Editing an antibody Fv against sulfiredoxin

The target was sulfiredoxin from Schizosaccharomyces pombe: MTSIHTGSNNNIVELDMSELIRPIPPVLDMNKVNSMMETMTGKTPPASCGLTSEDLEAGELPPVDVLTFKKSGKPYYFAFGGCHRLRAHDEAGRKKVRCKLVNCSPNTLRLYLGASANKFLDSD

The starting antibody Fv was: VH: EVQLVQSGAEVKKPGSSVKVSCKASGYTNIFYIIHWVRQAPGQGLEWIGEIDLLQGNTKYNQKFKDRATLTVDKSTSTAYMELSSLRSEDTAVYYCARSKMSFALNPLEVWGQGTLVTVSS VL: DIQMTQSPSSVSASVGDRVTITCKASQSISHFLAWYQQKPGKSPKLLIYKADIRGSGVPSRFSDSGSGTDFTLTISSLQPEDFATYFCQQYYDKPWTFGGGTKVEIK

All structures and outcomes here were computed rather than measured, with each edit judged by how a structure prediction model scored the interface.

The first mutant was H:Gln55Asn + H:Ser102Tyr + H:Phe103Tyr + H:Ala104Gly (H: and L: mark the sequentially numbered heavy and light chains, and target residues have no prefix). In CDR-H2, H:Gln55 had only grazed the target. In CDR-H3, H:Ser102 had touched Ser18 and Arg22, H:Phe103 had lain against Arg22, Ala79, Cys83 and Leu86, and H:Ala104 against Met17. The mutant ranked about level with the start, which remained the running best. H:Tyr102 spread along Ser18 to Ile21, H:Tyr103 hydrogen bonded to the Leu20 and Ala79 backbones, and H:Asn55 to Ser116. Losing the Met17 packing and a bond to Asp90 may have offset these gains.

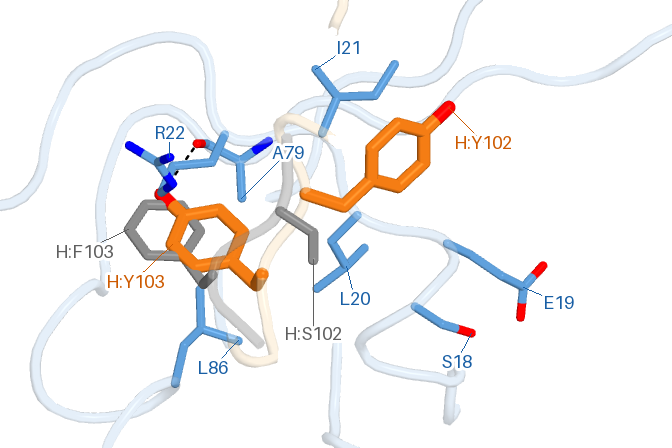
H:Phe103Tyr and H:Ser102Tyr near Ser18, Arg22 and Leu86, with old side chains gray, new ones orange and target residues blue. The close-ups each come from a single predicted structure, whose polar contacts are dashed; a bond that most other predictions lack is treated as absent in the text.

Next came H:Met101Leu + H:Phe103Ser, both in CDR-H3. The methionine had rested on Arg22 and paired with its backbone, while the phenylalanine reached Ala79 and Cys83. This mutant was superior by the score and became the running best. H:Leu101 kept the backbone pairing, and H:Ser103 hydrogen bonded to the Leu20 backbone while touching Leu20 and Leu86. A small residue may let the loop settle more easily along the target's main chain, though neither edit was tested alone.

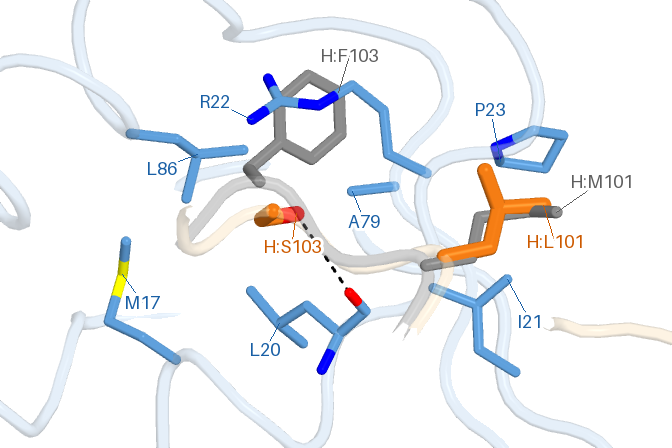
H:Phe103Ser and H:Met101Leu beside Leu20, Arg22 and Leu86.

H:Ser103Ala + H:Leu105Ser replaced that new serine and a CDR-H3 leucine whose backbone bonded to Asp90. The calculation showed no real preference, so neither edit was kept. H:Ala103 preserved the backbone pairing with Leu20, suggesting that the hydroxyl was dispensable. H:Ser105 added a side-chain bond to Asp90, but H:Leu101 lost its pairing with Arg22.

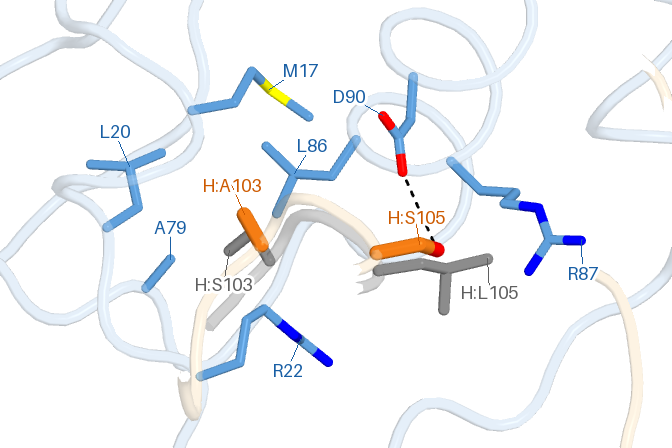
H:Ser103Ala and H:Leu105Ser with Leu20, Leu86 and Asp90.

The fourth mutant was H:Phe31Asp + H:Leu54Val + H:Ser102Gln + L:Ser30Glu. H:Phe31 in CDR-H1 had nestled among Ile21, Tyr76, Phe78 and Phe120, and H:Leu54 in CDR-H2 against Pro23 and Ser116, while both serines made only glancing contact. It ranked far lower and was dropped. The model could not place the antibody reliably, leaving no new contacts to read. Putting a charge into the hydrophobic patch around H:Phe31 was a plausible cause.

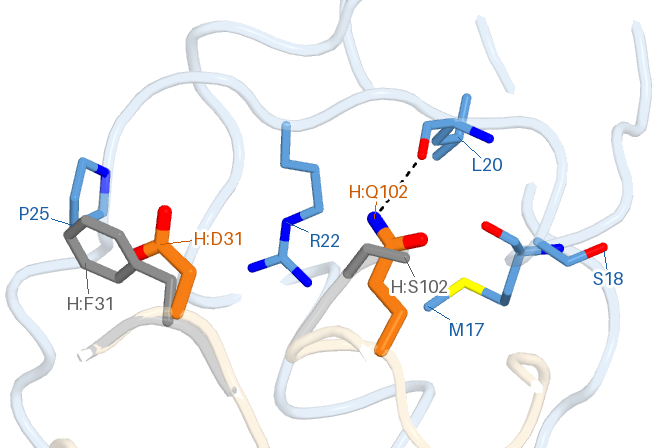
H:Ser102Gln and H:Phe31Asp near Met17, Leu20 and Arg22, with the old binder laid onto the new pose.

In H:Gln55Tyr + H:Ser102Thr + H:Ser103Ala + L:Tyr92Arg, the first two positions had hardly engaged the target, H:Ser103 had bonded to Leu20, and L:Tyr92 in CDR-L3 to Glu91. The calculation slightly favored the combination, making it the running best. H:Tyr55 covered Pro23 and Leu113 and bonded to the Tyr112 backbone, H:Thr102 met Ser18, and H:Ala103 fitted among Met17, Leu20 and Leu86. L:Arg92 formed a salt bridge with Glu91, although it also approached the positive Arg87. The added packing and the charge pair could both have contributed.

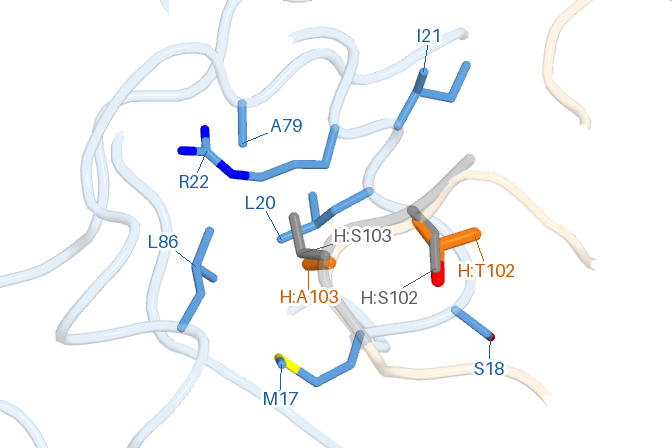
H:Ser103Ala and H:Ser102Thr beside Met17, Ser18, Leu20 and Leu86.

L:Ala51Thr + L:Gly55Ala altered two CDR-L2 residues with no consistent target contact. The ranking hardly moved, and the running best stood. The replacements did not engage the target either, which probably explains the indifference.

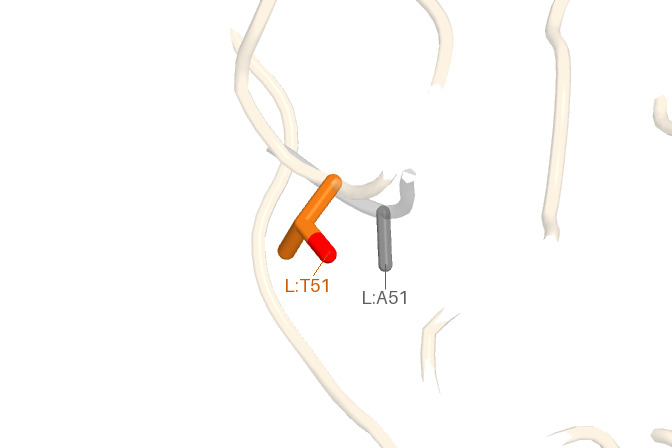
L:Ala51Thr, with no target residue close enough to be drawn.

H:Leu105Gln + L:His31Lys changed two residues that bonded to Asp90, with the CDR-L1 histidine also leaning on Glu91. The mutant was comparable by the score and was set aside. H:Gln105 kept the backbone bond, which needs no particular side chain. L:Lys31 lost touch with the target, but new bonds from L:Ser30 and L:Lys50 may have compensated.

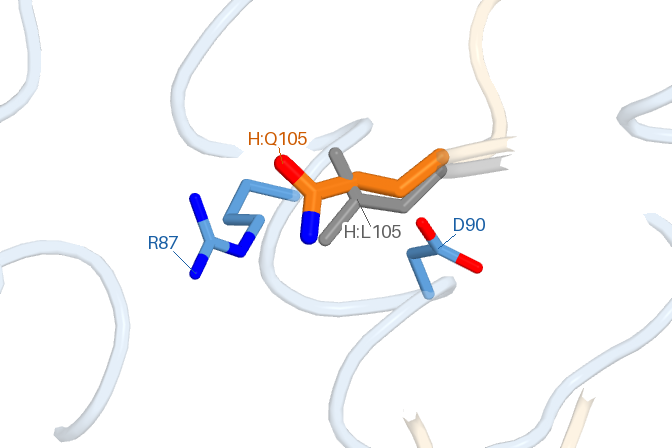
H:Leu105Gln next to Arg87 and Asp90.

H:Leu101Lys + L:His31Tyr replaced the same histidine and the leucine paired with the Arg22 backbone. It ranked alongside the running best without displacing it. H:Lys101 kept that pairing and reached Pro23, L:Tyr31 touched Gly93, and H:Leu54 lost some contacts. Both edited positions appeared tolerant of quite different side chains.

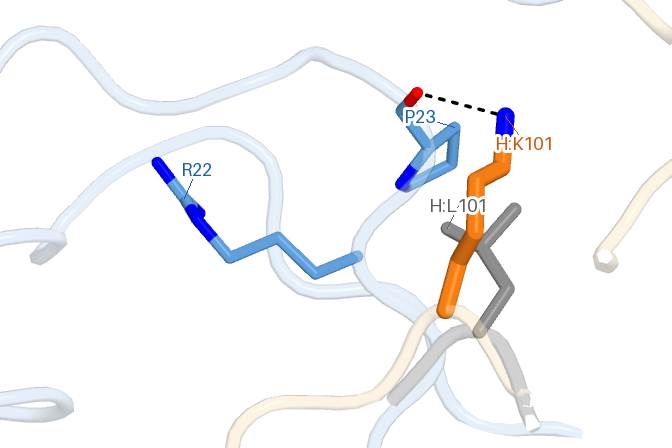
H:Leu101Lys next to Arg22 and Pro23.

The ninth mutant was H:Ala103Phe + H:Leu105Lys + H:Leu108Pro + L:Tyr91Phe. The alanine had sat among Met17, Leu20 and Leu86, H:Leu105 had bonded to Asp90, and the other two, in CDR-H3 and CDR-L3, had no regular partner. The calculation was about neutral, and nothing was carried forward. H:Phe103 kept the Leu20 pairing and extended to Ala79 and Cys83, while H:Lys105 still held Asp90 despite nearing Arg87. A ring could evidently be accommodated at H:103 in this setting.

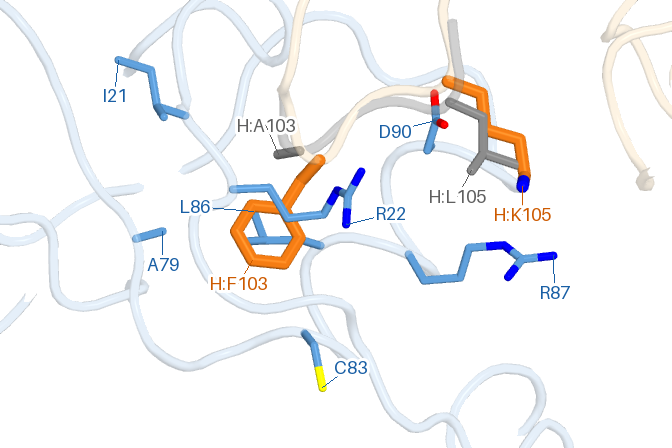
H:Ala103Phe and H:Leu105Lys with Ala79, Cys83, Arg87 and Asp90.

H:Leu101Met + H:Ala103Tyr + H:Asn106Asp + L:Arg92Tyr changed the residues paired with Arg22 and Leu20, a CDR-H3 asparagine without steady contacts, and the arginine bridging to Glu91. It was inferior by the score and was discarded. H:Met101 lay on Arg22 and Pro23, H:Tyr103 packed broadly, and H:Asp106 found no partner. L:Tyr92 offered Glu91 a neutral hydrogen bond, and giving up the salt bridge may have cost more than the packing returned.

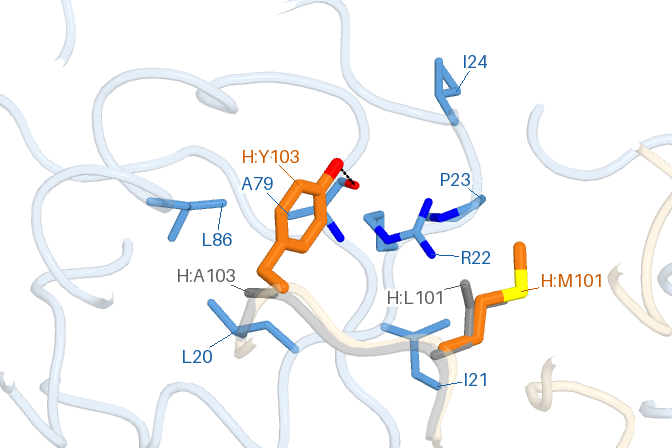
H:Ala103Tyr and H:Leu101Met beside Leu20, Arg22, Pro23 and Ala79.

Then came H:Asn57Ser + H:Leu101Met + H:Leu105Ser + L:Ala51Thr. H:Asn57 in CDR-H2 had touched Pro25, the leucines had held Arg22 and Asp90 only through their backbones, and L:Ala51 had no steady contact. This mutant ranked slightly higher and became the running best. H:Met101 added packing on Arg22 and Pro23, H:Ser105 gave Asp90 a side-chain hydrogen bond, and the unedited H:Ala104 paired with the Met17 backbone. H:Ser57 and L:Thr51 stayed clear of the target. A better seated CDR-H3 seemed the likeliest reason, although both of its edits had appeared before in mutants that brought no gain.

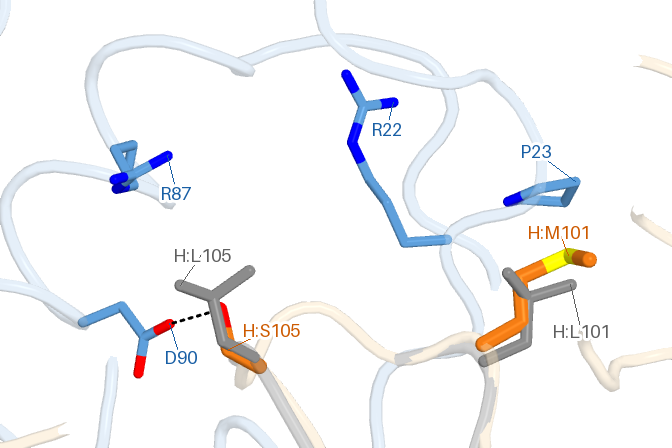
H:Leu101Met and H:Leu105Ser with Arg22, Pro23, Arg87 and Asp90.

H:Phe31Trp + H:Thr102Tyr enlarged the ring lying on Ile21, Phe78, Leu113 and Phe120, and the threonine on Ser18. The calculation disfavored the pair, and the running best stood. H:Trp31 touched the same patch and H:Tyr102 stretched from Ser18 to Ile21, but contacts with Pro23 and Lys119 slipped elsewhere. The extra bulk may have nudged the antibody out of position.

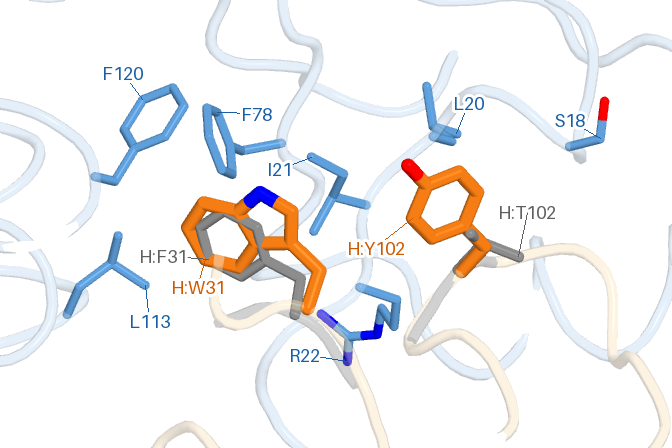
H:Phe31Trp and H:Thr102Tyr among Ser18, Ile21, Phe78 and Phe120.

In H:Tyr27Asn + H:Ala103Glu + H:Ala104Ile + L:Phe32Ala, the CDR-H1 tyrosine had no lasting contact, both alanines had touched Met17, and L:Phe32 in CDR-L1 had covered Asp90 and Glu91. The result was far inferior by the score and was dropped. H:Glu103 made a salt bridge with Arg22, but H:Ile104 lost the backbone pairing with Met17 and L:Ala32 no longer reached the target. Those losses, or the cost of tucking a carboxylate beside Leu86, could account for the fall.

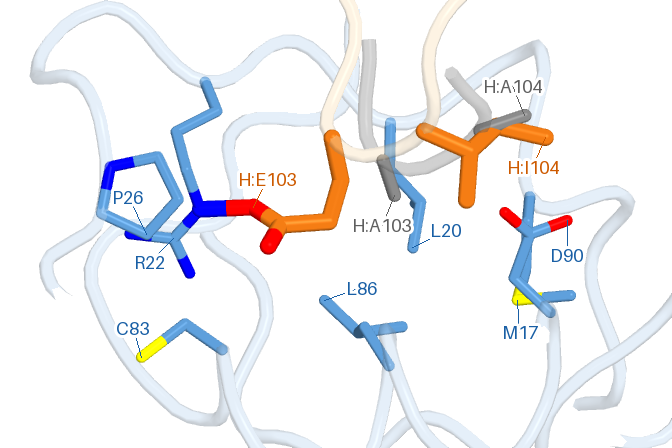
H:Ala103Glu and H:Ala104Ile near Met17, Arg22, Leu86 and Asp90.

H:Phe31Asn + H:Met101Glu + H:Ala103Asn + L:Arg92Tyr changed the residues on the Phe78 patch, Arg22, Leu20 and Glu91, respectively. It ranked far below the running best, which was retained. No dependable binding arrangement emerged. Three nonpolar contact residues had turned polar at once, and the loss of H:Phe31 was again a suspect.

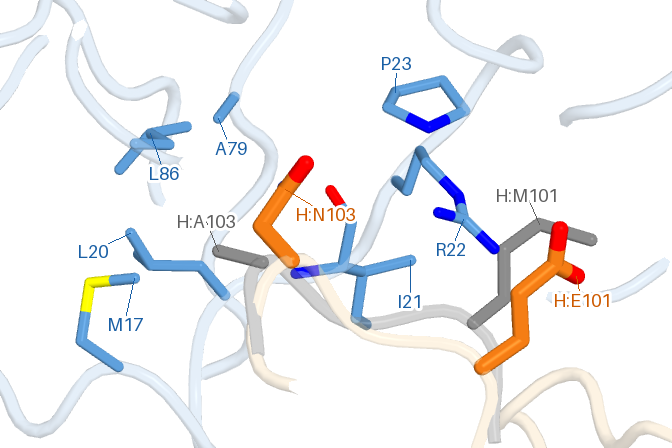
H:Ala103Asn and H:Met101Glu with Leu20, Arg22, Pro23 and Leu86.

The next mutant was H:Ile30Arg + H:Phe31Lys + H:Ala104Ser + L:Arg92Tyr. H:Ile30 in CDR-H1 had rested on Ser116 and Lys119, and the others had engaged the Phe78 patch, Met17 and Glu91. The calculation strongly disfavored it, and it was not kept. The antibody's placement was too uncertain to interpret, but two positive charges probably suited neither the hydrophobic patch nor nearby Lys119.

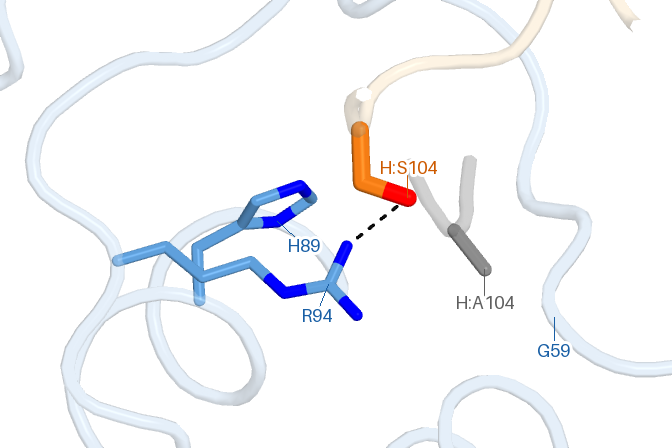
H:Ala104Ser near Gly59, His89 and Arg94, with the old binder laid onto the new pose.

H:Ala103Gln + L:Phe32His replaced the alanine beside Leu20 and Leu86 and the ring over Asp90 and Glu91. This pair ranked far lower and was rejected. H:Gln103 bonded to the Ala79 backbone and L:His32 to Glu91, so the local contacts did not explain the size of the drop. CDR-H2 lost contacts with Pro23, Tyr112 and Leu113, hinting at a wider shift.

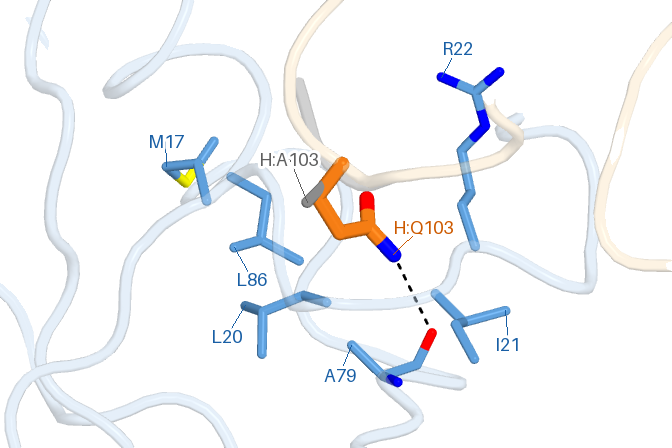
H:Ala103Gln among Leu20, Arg22, Ala79 and Leu86.

H:Tyr55Gln + H:Thr102Ser + H:Ala103Phe + L:Arg92Tyr restored four starting residues, at positions that had been touching Pro23 and Tyr112, Ser18, Leu20 and Glu91. It was far inferior by the score, leaving the running best in place. H:Phe103 packed widely and H:Gln55 bonded to the Pro23 backbone, but H:Ser102 and L:Tyr92 only brushed the target. The ring probably could not make up for the lost salt bridge and thinner packing elsewhere.

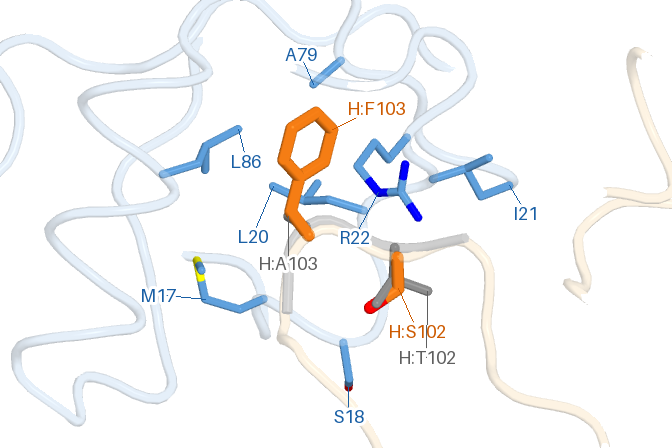
H:Ala103Phe and H:Thr102Ser beside Ser18, Leu20, Arg22 and Leu86.

H:Ser57Asn + H:Ala103Phe + H:Asn106Ile + L:Arg92Tyr changed two residues without steady contacts, along with the alanine on Leu20 and the arginine on Glu91. The calculation disfavored it by a wide margin. H:Asn57 skimmed Pro25, H:Phe103 reached Cys83, H:Ile106 met Ser18 and L:Tyr92 bonded to Arg87 and Glu91, while CDR-H2 rearranged its contacts. Since H:Phe103 had been tolerated alongside L:Arg92, the missing salt bridge, perhaps combined with the ring, was a reasonable suspect.

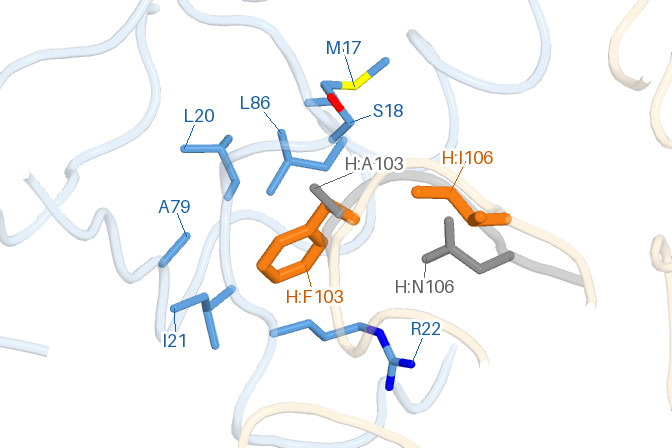
H:Ala103Phe and H:Asn106Ile near Ser18, Leu20, Ala79 and Leu86.

The best design overall was the eleventh mutant, which ranked far above the start and had a confidently predicted interface. It carried H:Gln55Tyr + H:Asn57Ser + H:Ser102Thr + H:Phe103Ala + H:Leu105Ser + L:Ala51Thr + L:Tyr92Arg, with H:101 back at its original methionine.

Its sequence was: VH: EVQLVQSGAEVKKPGSSVKVSCKASGYTNIFYIIHWVRQAPGQGLEWIGEIDLLYGSTKYNQKFKDRATLTVDKSTSTAYMELSSLRSEDTAVYYCARSKMTAASNPLEVWGQGTLVTVSS VL: DIQMTQSPSSVSASVGDRVTITCKASQSISHFLAWYQQKPGKSPKLLIYKTDIRGSGVPSRFSDSGSGTDFTLTISSLQPEDFATYFCQQYRDKPWTFGGGTKVEIK

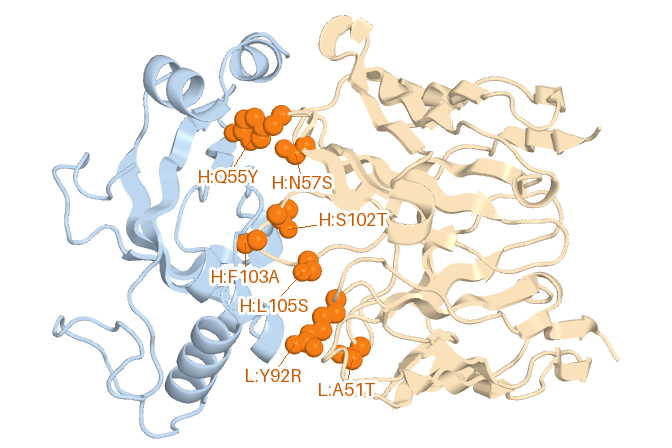
The whole final complex, with the target pale blue, the binder pale orange and side chains that differ from the start as orange spheres.

The predictions favored a binder that held three parts of this target. Along Met17 to Arg22, CDR-H3 made backbone pairings from H:101, H:103 and H:104, and did best with small residues at H:102 to H:104. On the hydrophobic patch of Ile21, Phe78, Leu113 and Phe120, the preferred residue was H:Phe31, with H:Leu54 and H:Tyr55 covering nearby Pro23. At the acidic Asp90 and Glu91, the favored arrangement combined positive charges from L:Lys50 and L:Arg92, the ring of L:Phe32 and hydrogen bonds from H:Ser105. The side chains at H:101, H:105 and L:31 had room to vary.

The predictions disfavored every mutant that put a polar or charged residue at H:31, removed L:Phe32, turned L:Arg92 back to tyrosine, or placed glutamate, glutamine or asparagine at H:103. Enlarging H:31 and H:102 together also ranked lower. These edits always came with others, so they are patterns to avoid rather than isolated causes, and extra contacts at one position did not guarantee a better predicted interface.